# Fitting an antibody to a charged and aromatic cupin surface

How can a binder satisfy acidic, basic and aromatic side chains crowded onto one patch? Charges need partners, while rings need close packing. That is the problem posed by this cupin domain-containing protein from Pseudomonadota.

Target: MERSDLIFTDDARVAIITMSAGEESPWHHHTHVAKNIVCLSGNIVLQYGLQKTRVSLSPGQIHPIPPRVIHKLINSEKEPSSYLLIQKGSYDFVPSD

Starting antibody Fv: VH: QVQLVQSGAEVKKPGSSVKVSCKASGYTFTSFKMHWVRQAPGQGLEWIGYIHPGDGDTEYNQKFKDKATITADESTNTAYMELSSLRSEDTAVYYCARFGFVSGYWGQGTLVTVSS VL: DIQMTQSPSTLSASVGDRVTITCSASSSVEFVHWYQQKPGKAPKLLIYTTSNLQSGVPARFSGSGSGTEFTLTISSLQPDDFATYYCHQHETPPFTFGQGTKVEVK

In silico complex, binder last:
């Protein structure tokens, strides 16, 4: 993943994330961070929660990810996809088993 | 202006307990985790754990899980750490700290000395 | 747990020297922070998110790196720079520090 930071404070981050073709994040959660992701180009798949709900985001579509909700981001396209990351709260990164 | 002001130095006997305080000012206390860090004499920094005062959530380094209890009082903007069953190896300076992406604020430290 | 290993543990240097301290993470981290600590004082943040200078930190300090390898550089050591330096990851609990690097005279 490539990352271009736009806003960076103690409790907020706004960034453009570019995912290569077929790239996936690990399953993870944040204890006190609320996220919103906005698809900018391509297609971003979000999987979240204990049921592993799958949502596909086209450019301009937004989806929240509440604190403590496990999630994974996937670019299943054969080309790069990008999204705007908006996060607020005390950051951590907790991998899921 | 963010400030973290800790309680004064303590001298304790083995087997007793101690409660260190950290009063926060200059920011919204309930929006940020408050961390505790230990530094034994001549040694490095060890993370003990945190509390998020907004919801009372705590996380501990496994090494300190049976030693430390972290609490917060939102009405006084004060975090606390209690150390139980004190031993001589618990002698250290204890810091409270607020960590962020662009900041690291520390209290002045509280020396806890455990001796007979 | 992500272990942070600094090298060297102790560094003898003269005023005007270029000083480089390394920090190796046992698994990949997005950022490290660098702290300076003098005897009897709390740590002071120098570099946040790997390469950004904290307000009031002299331009002779710089940070770089990515993945598992990070560096703190002092381009021309000054008398005020003799201290112990720590790297810190604040991303994945437990939030670990490097063991420290003492920069001392000579």
């Amino acid at each position: 993943m490539e990352r271009s930071d736009l806003i960076f404070t103690d409790d907020a981050r706004v960034a453009i994330i570019t995912m290569s073709a077929g790239e996936e994040s690990p399953w993870h959660h944040h204890t006190h961070v609320a996220k919103n992701i906005v698809c900018l180009s391509g297609n971003i798949v979000l999987q979240y929660g204990l049921q592993k709900t799958r949502v596909s985001l086209s450019p301009g579509q937004i989806h929240p990810i509440p604190p403590r909700v496990i999630h994974k981001l996937i670019n299943s396209e054969k080309e790069p996809s990008s999204y705007l990351l908006i996060q607020k709260g005390s950051y951590d990164f907790v991998p899921s088993d | 202006q963010v400030q973290l002001v800790q309680s004064g130095a303590e001298v304790k006997k083995p087997g007793s307990s101690v409660k260190v305080s950290c009063k926060a000012s200059g920011y919204t206390f309930t929006s940020f985790k408050m961390h505790w860090v230990r530094q034994a004499p001549g040694q490095g920094l060890e993370w003990i754990g945190y509390i998020h005062p907004g919801d009372g959530d705590t996380e501990y380094n496994q090494k300190f899980k049976d030693k430390a209890t972290i609490t917060a009082d939102e009405s006084t903007n004060t975090a606390y750490m209690e150390l139980s069953s004190l031993r001589s190896e618990d002698t250290a300076v204890y810091y409270c700290a607020r960590f962020g992406f662009v900041s690291g604020y520390w209290g002045q430290g509280t020396l806890v000395t455990v001796s007979s | 747990d992500i272990q942070m290993t600094q090298s060297p543990s102790t560094l003898s240097a003269s005023v005007g020297d270029r000083v480089t301290i390394t920090c190796s993470a046992s698994s990949s981290v997005e950022f490290v922070h660098w702290y300076q600590q003098k005897p009897g004082k709390a740590p002071k943040l120098l570099i946040y998110t790997t390469s950004n200078l904290q307000s009031g930190v002299p331009a002779r300090f710089s940070g770089s790196g990515s993945g598992t390898e990070f560096t703190l550089t002092i381009s021309s050591l000054q008398p005020d720079d003799f201290a112990t330096y720590y790297c810190h990851q604040h991303e994945t609990p437990p939030f670990t520090f490097g063991q420290g690097t003492k920069v001392e005279v000579k």

All structures and outcomes here are computed predictions, untested by experiment. Numbering runs sequentially along each chain, and each variant is made from the current lead and compared with it.

## VH CDR3 and the target's Asp10

VH Arg98 forms a salt bridge with target Asp10. Would you expect R98E to destabilise the modelled complex?

Result: Yes, it is likely destabilised severely. No reliable pose emerges, but setting one carboxylate against another probably turns attraction into repulsion. Arg98 stays.

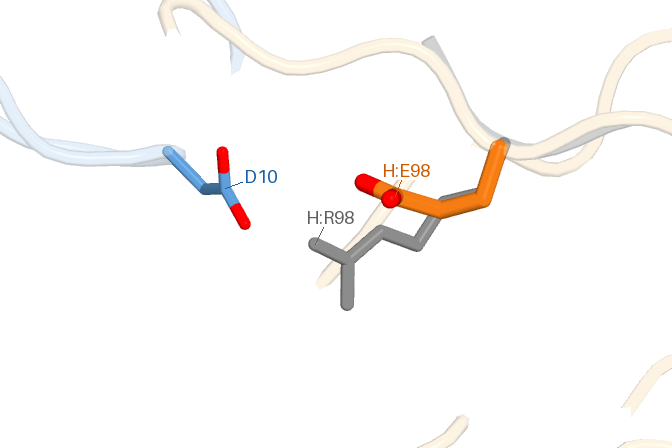
VH R98E near target Asp10, with the old side chain gray, the new one orange and the target blue. These views use one predicted model apiece and draw its polar contacts as dashes; the text follows the consensus of the predictions, so the two can differ.

VH Phe101 rests against target Phe8, Thr9, Asp10, Arg13 and Tyr91. Is the F101L variant likely to gain or lose affinity?

Result: It is likely to lose affinity and is dropped. Leucine makes a backbone hydrogen bond to Asp10 but packs only against Phe8 and Tyr91, perhaps because it is too small. VL Glu30 also loses packing against target Arg3.

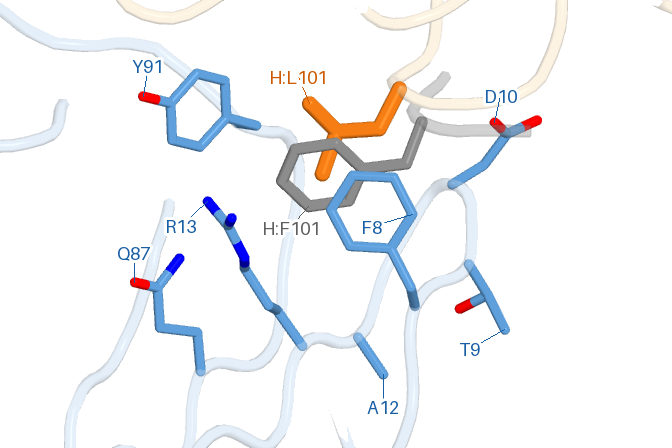
VH F101L among target Phe8, Asp10, Arg13 and Tyr91.

How would you characterise the predicted effect of VH F101Y, which adds a hydroxyl to that same ring?

Result: Neutral; predicted binding is essentially unaltered, and Phe101 stays. Tyrosine's contacts match leucine's, so they do not explain the different outcomes. Its larger size may matter.

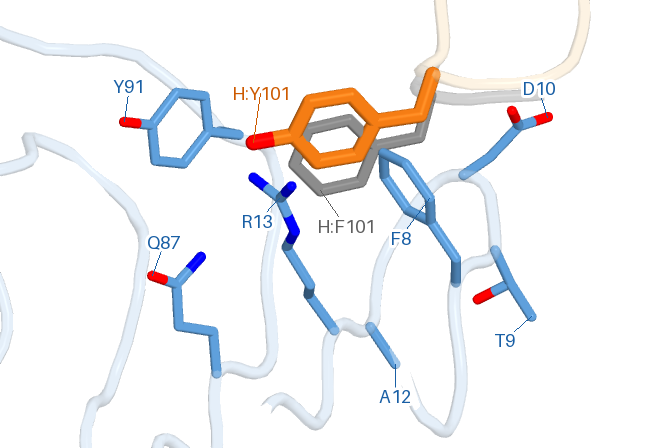
VH F101Y among target Phe8, Asp10, Arg13 and Tyr91.

## VH CDR1 and CDR2

VH Phe32 lies against target Asp10 and Asp11, and VH His52 against target His32. Is a variant with F32L and H52Y predicted to bind less or more avidly?

Result: More avidly in the model, making it the current lead. Both new residues keep the old contacts and reach target Ser90, whose hydrogen bond with VH Ser31 gives way to one with VH Lys33. Fuller packing may help, but neither mutation can be credited alone.

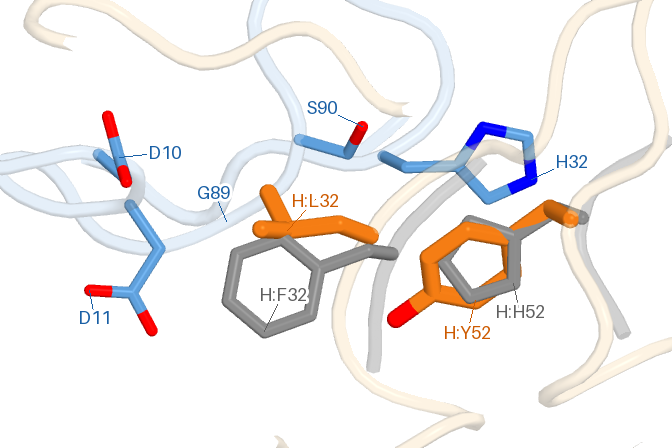
VH F32L and H52Y beside target Asp10, Asp11, His32 and Ser90.

## The VL loops and neighbouring VH position 101

In CDR3, VL Thr92 hydrogen-bonds to the backbone of target Phe93. Does T92Y reduce predicted binding?

Result: No, predicted binding roughly holds. Tyrosine packs against target Phe93 and Pro95, plausibly offsetting the lost bond. The lead keeps threonine.

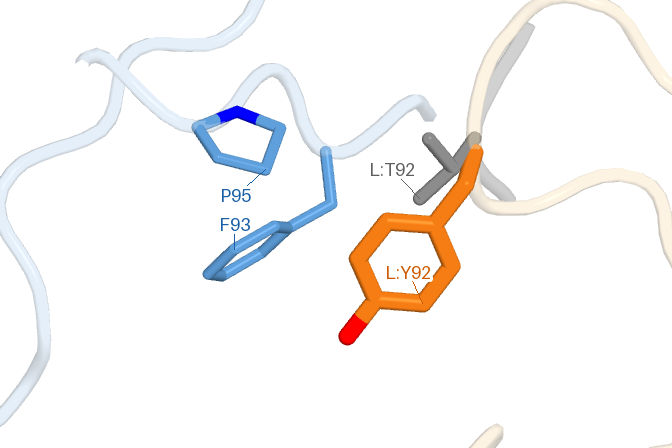
VL T92Y beside target Phe93 and Pro95.

In CDR1, VL Glu30 forms salt bridges with target Arg3 and Arg13. If E30Y were the only change, would predicted binding remain the same?

Result: No, it is predicted to fall sharply, so Glu30 stays. Tyrosine lies against target Phe93 instead, apparently a poor exchange for pairing with the arginines.

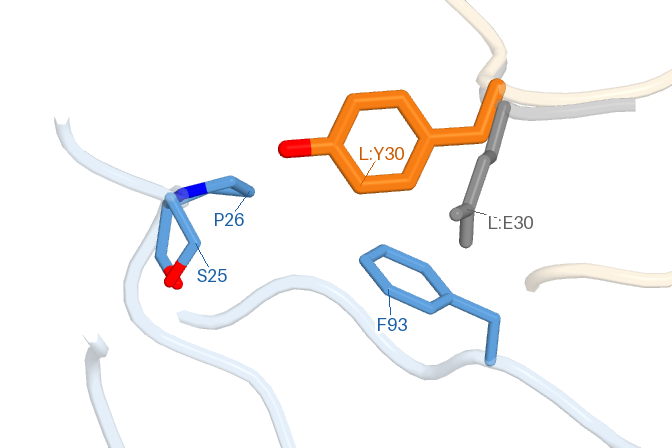
VL E30Y with target Ser25, Pro26 and Phe93, the old binder overlaid on the new pose.

VL Phe31 nestles against target Phe8 and Arg13. Would you expect F31Y to destabilise the complex?

Result: Yes, it is likely destabilised, and Phe31 stays. Tyrosine loses that packing and only grazes target Tyr91, suggesting that its hydroxyl fits poorly here.

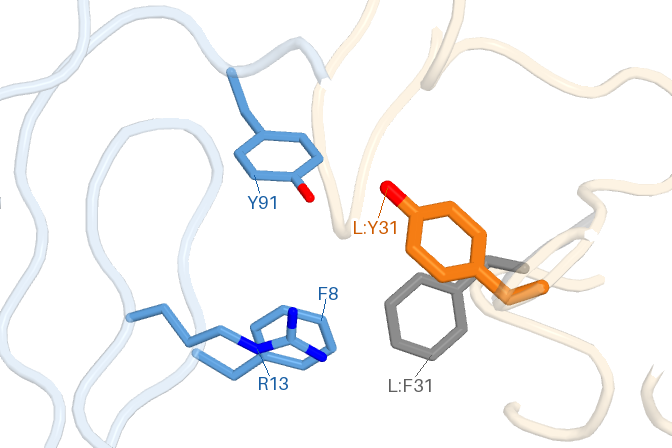
VL F31Y near target Phe8, Arg13 and Tyr91.

VH Phe101 now packs against target Phe8, Thr9, Asp10 and Tyr91, with a backbone hydrogen bond to Asp10. Is F101W likely to gain or lose affinity?

Result: Likely neither, and the lead is unchanged. Tryptophan also reaches Asp11 and Arg13 but gives up the hydrogen bond. There seems to be room for bulk, though little reward.

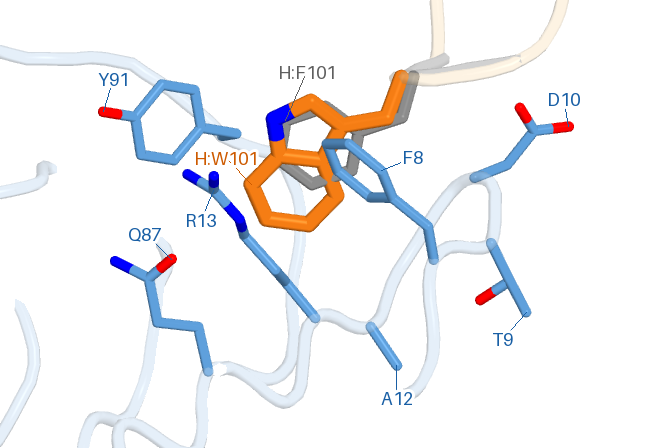
VH F101W among target Phe8, Thr9, Asp10, Arg13 and Tyr91.

VL Glu30 pairs with target Arg3 and Arg13, while VL Thr49, in CDR2, touches target Phe8. What is the predicted effect of E30Q with T49Y?

Result: Unfavourable; predicted binding suffers, and neither is kept. Gln30 trades the salt bridges for a hydrogen bond to target Tyr91 and contact with Phe93. Tyr49 packs against Phe8 and Tyr91, while VL Phe31 loses Phe8. Lost charge is a plausible cause, as with E30Y, but the mutations are not separated.

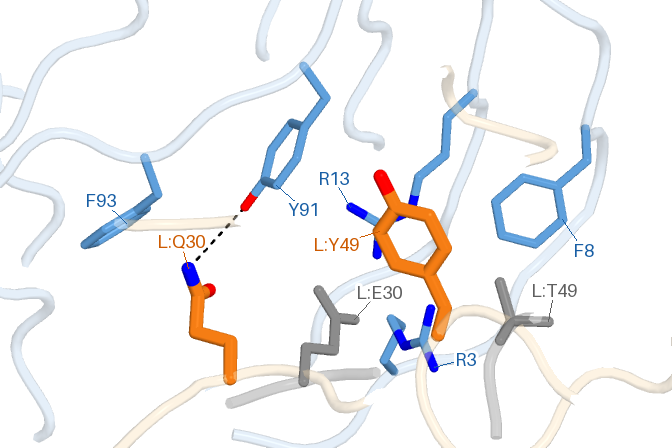
VL E30Q and T49Y with target Arg3, Phe8, Arg13, Tyr91 and Phe93.

VH Phe101 still sits against target Phe8, Thr9, Asp10 and Tyr91. Is the F101R variant predicted to bind less or more avidly?

Result: More avidly in the model, so it becomes the current lead. Arginine packs against Phe8, Arg13 and Tyr91, keeps the backbone bond to Asp10 and hydrogen-bonds to target Gln87. Its long reach and polar tip may outweigh the like charge of nearby Arg13.

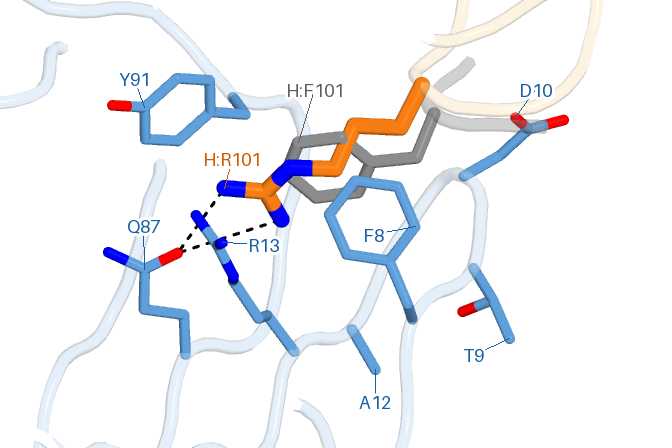
VH F101R among target Phe8, Asp10, Arg13, Gln87 and Tyr91.

VL Glu91 shares a backbone hydrogen bond with target Phe93, and VL Phe95 touches target Asp92. Does combining E91K and F95D reduce predicted binding?

Result: Yes, the predicted loss is large, and both are discarded. Lys91 keeps the bond and packs against Phe93, but Asp95 finds no lasting contact. Replacing a ring with an acid near Asp92 may be costly, although lysine could share the blame.

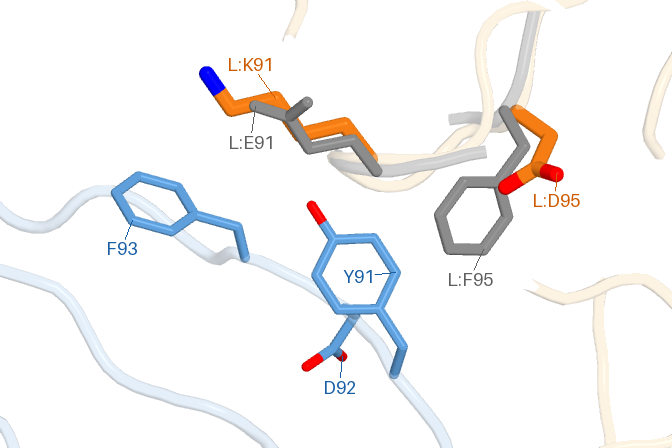
VL E91K and F95D near target Tyr91, Asp92 and Phe93.

## Loops facing the target's Asp10 and Ser90

VH Leu32 contacts target Asp10, Asp11 and Ser90, while VH Ser103 hydrogen-bonds to Asp10 through both backbone and side chain. With L32I and S103L, would predicted binding remain the same?

Result: No, it is predicted to drop steeply, so neither is kept. Ile32 merely brushes Asp11 and Ser90, and Leu103 retains only the backbone bond. Both withdraw contacts from Asp10, so either could be responsible.

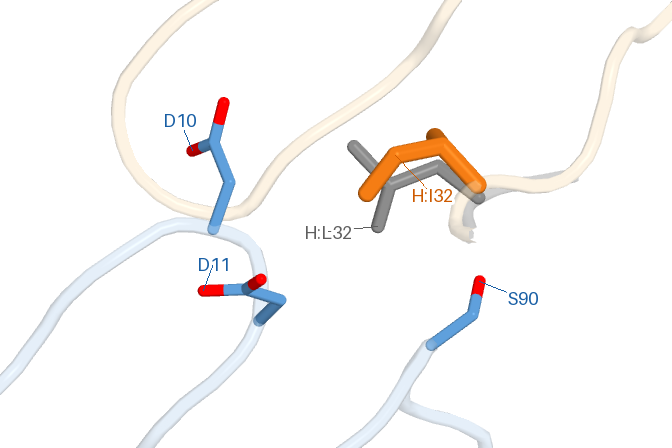
VH L32I near target Asp10, Asp11 and Ser90.

VH Gly100 makes only glancing contact with target Asp10. Would you expect G100L to destabilise the complex?

Result: Yes, it is likely destabilised greatly, and glycine stays. Leucine packs against Asp10, but VH Leu32 loses that contact and VH Lys33 loses its hydrogen bonds to target Ser90. The added bulk probably displaces neighbouring residues.

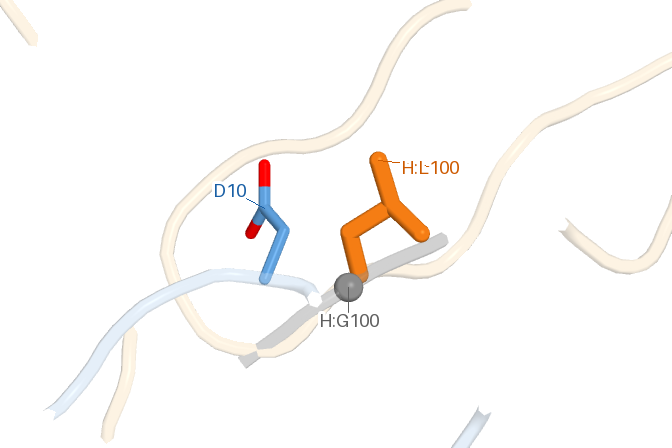
VH G100L beside target Asp10.

VH Leu32 touches target Asp10, Asp11 and Ser90, and VL Thr49 touches Phe8. VH Lys33 hydrogen-bonds to target Thr31 and Ser90, packs against His32 and forms a salt bridge with Asp92. Is a variant with VH L32F, VH K33H and VL T49S likely to gain or lose affinity?

Result: It is likely to gain affinity and becomes the current lead. His33 gives up Thr31 and Asp92 but both packs against and hydrogen-bonds to His32 and Ser90. Phe32 keeps the two aspartates, and Ser49 keeps Phe8. A compact polar ring may suit position 33, though no mutation is isolated.

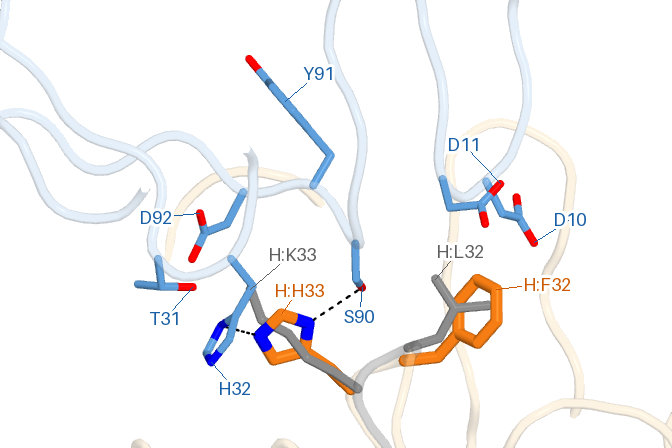
VH K33H and L32F with target Asp10, Asp11, Thr31, His32, Ser90 and Asp92.

VH His33 engages target His32 and Ser90, VL Ser49 touches Phe8, and VL Glu91 meets Tyr91 and the Phe93 backbone. What is the predicted effect of combining VH H33K, VL S49T and VL E91Q?

Result: Unfavourable; predicted binding weakens, and the lead stands. Lys33 regains Thr31 and Asp92 but lacks histidine's hydrogen bonds. Thr49 still touches Phe8, while Gln91 keeps its backbone bond and shifts its packing from Tyr91 to Phe93. This fits a preference for His33 or Ser49, but Gln91 clouds the comparison.

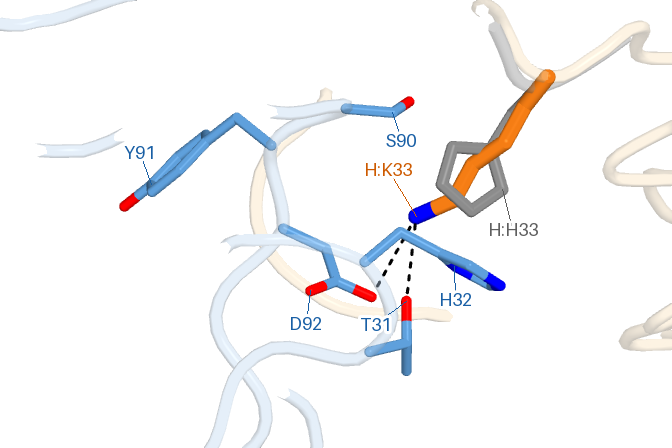
VH H33K near target Thr31, His32, Ser90 and Asp92.

## What this target wants from a binder

The best design carries VH K33H, H52Y and F101R with VL T49S. Its modelled interface is confident, and it is predicted to bind far better than the starting antibody.

Final design: VH: QVQLVQSGAEVKKPGSSVKVSCKASGYTFTSFHMHWVRQAPGQGLEWIGYIYPGDGDTEYNQKFKDKATITADESTNTAYMELSSLRSEDTAVYYCARFGRVSGYWGQGTLVTVSS VL: DIQMTQSPSTLSASVGDRVTITCSASSSVEFVHWYQQKPGKAPKLLIYSTSNLQSGVPARFSGSGSGTEFTLTISSLQPDDFATYYCHQHETPPFTFGQGTKVEVK

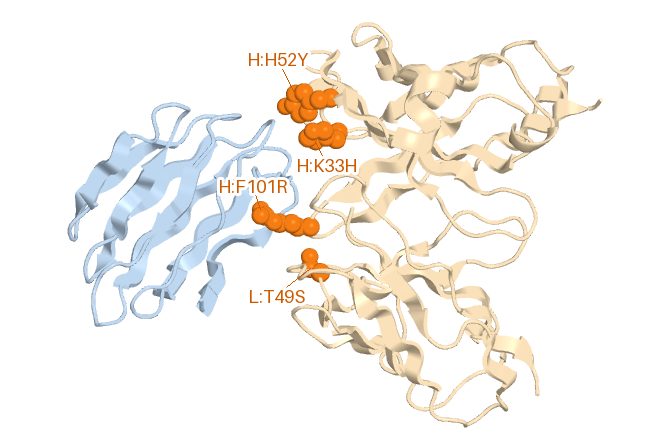
The final complex, with the target pale blue, the binder pale orange and side chains that differ from the start as orange spheres.

The predictions favour complementary charges: VH Arg98 against target Asp10, and VL Glu30 against target Arg3 and Arg13. VH Asp55 and Asp57 also pair with target Arg68, though neither is varied.

Around target Phe8, they favour an unsubstituted ring at VL 31 and a large residue at VH 101, ideally an arginine reaching Gln87. Near Asp10, they favour glycine at VH 100. Support for VH Tyr52, His33 and Ser103, and for VL Ser49, Glu91 and Phe95, comes only from combined mutations.

The predictions argue against removing the charge partners of Asp10, Arg3 and Arg13, crowding VH 100 or adding a hydroxyl at VL 31. Extra aromatic bulk at VH 101 or VL 92 is tolerated but brings no clear predicted gain.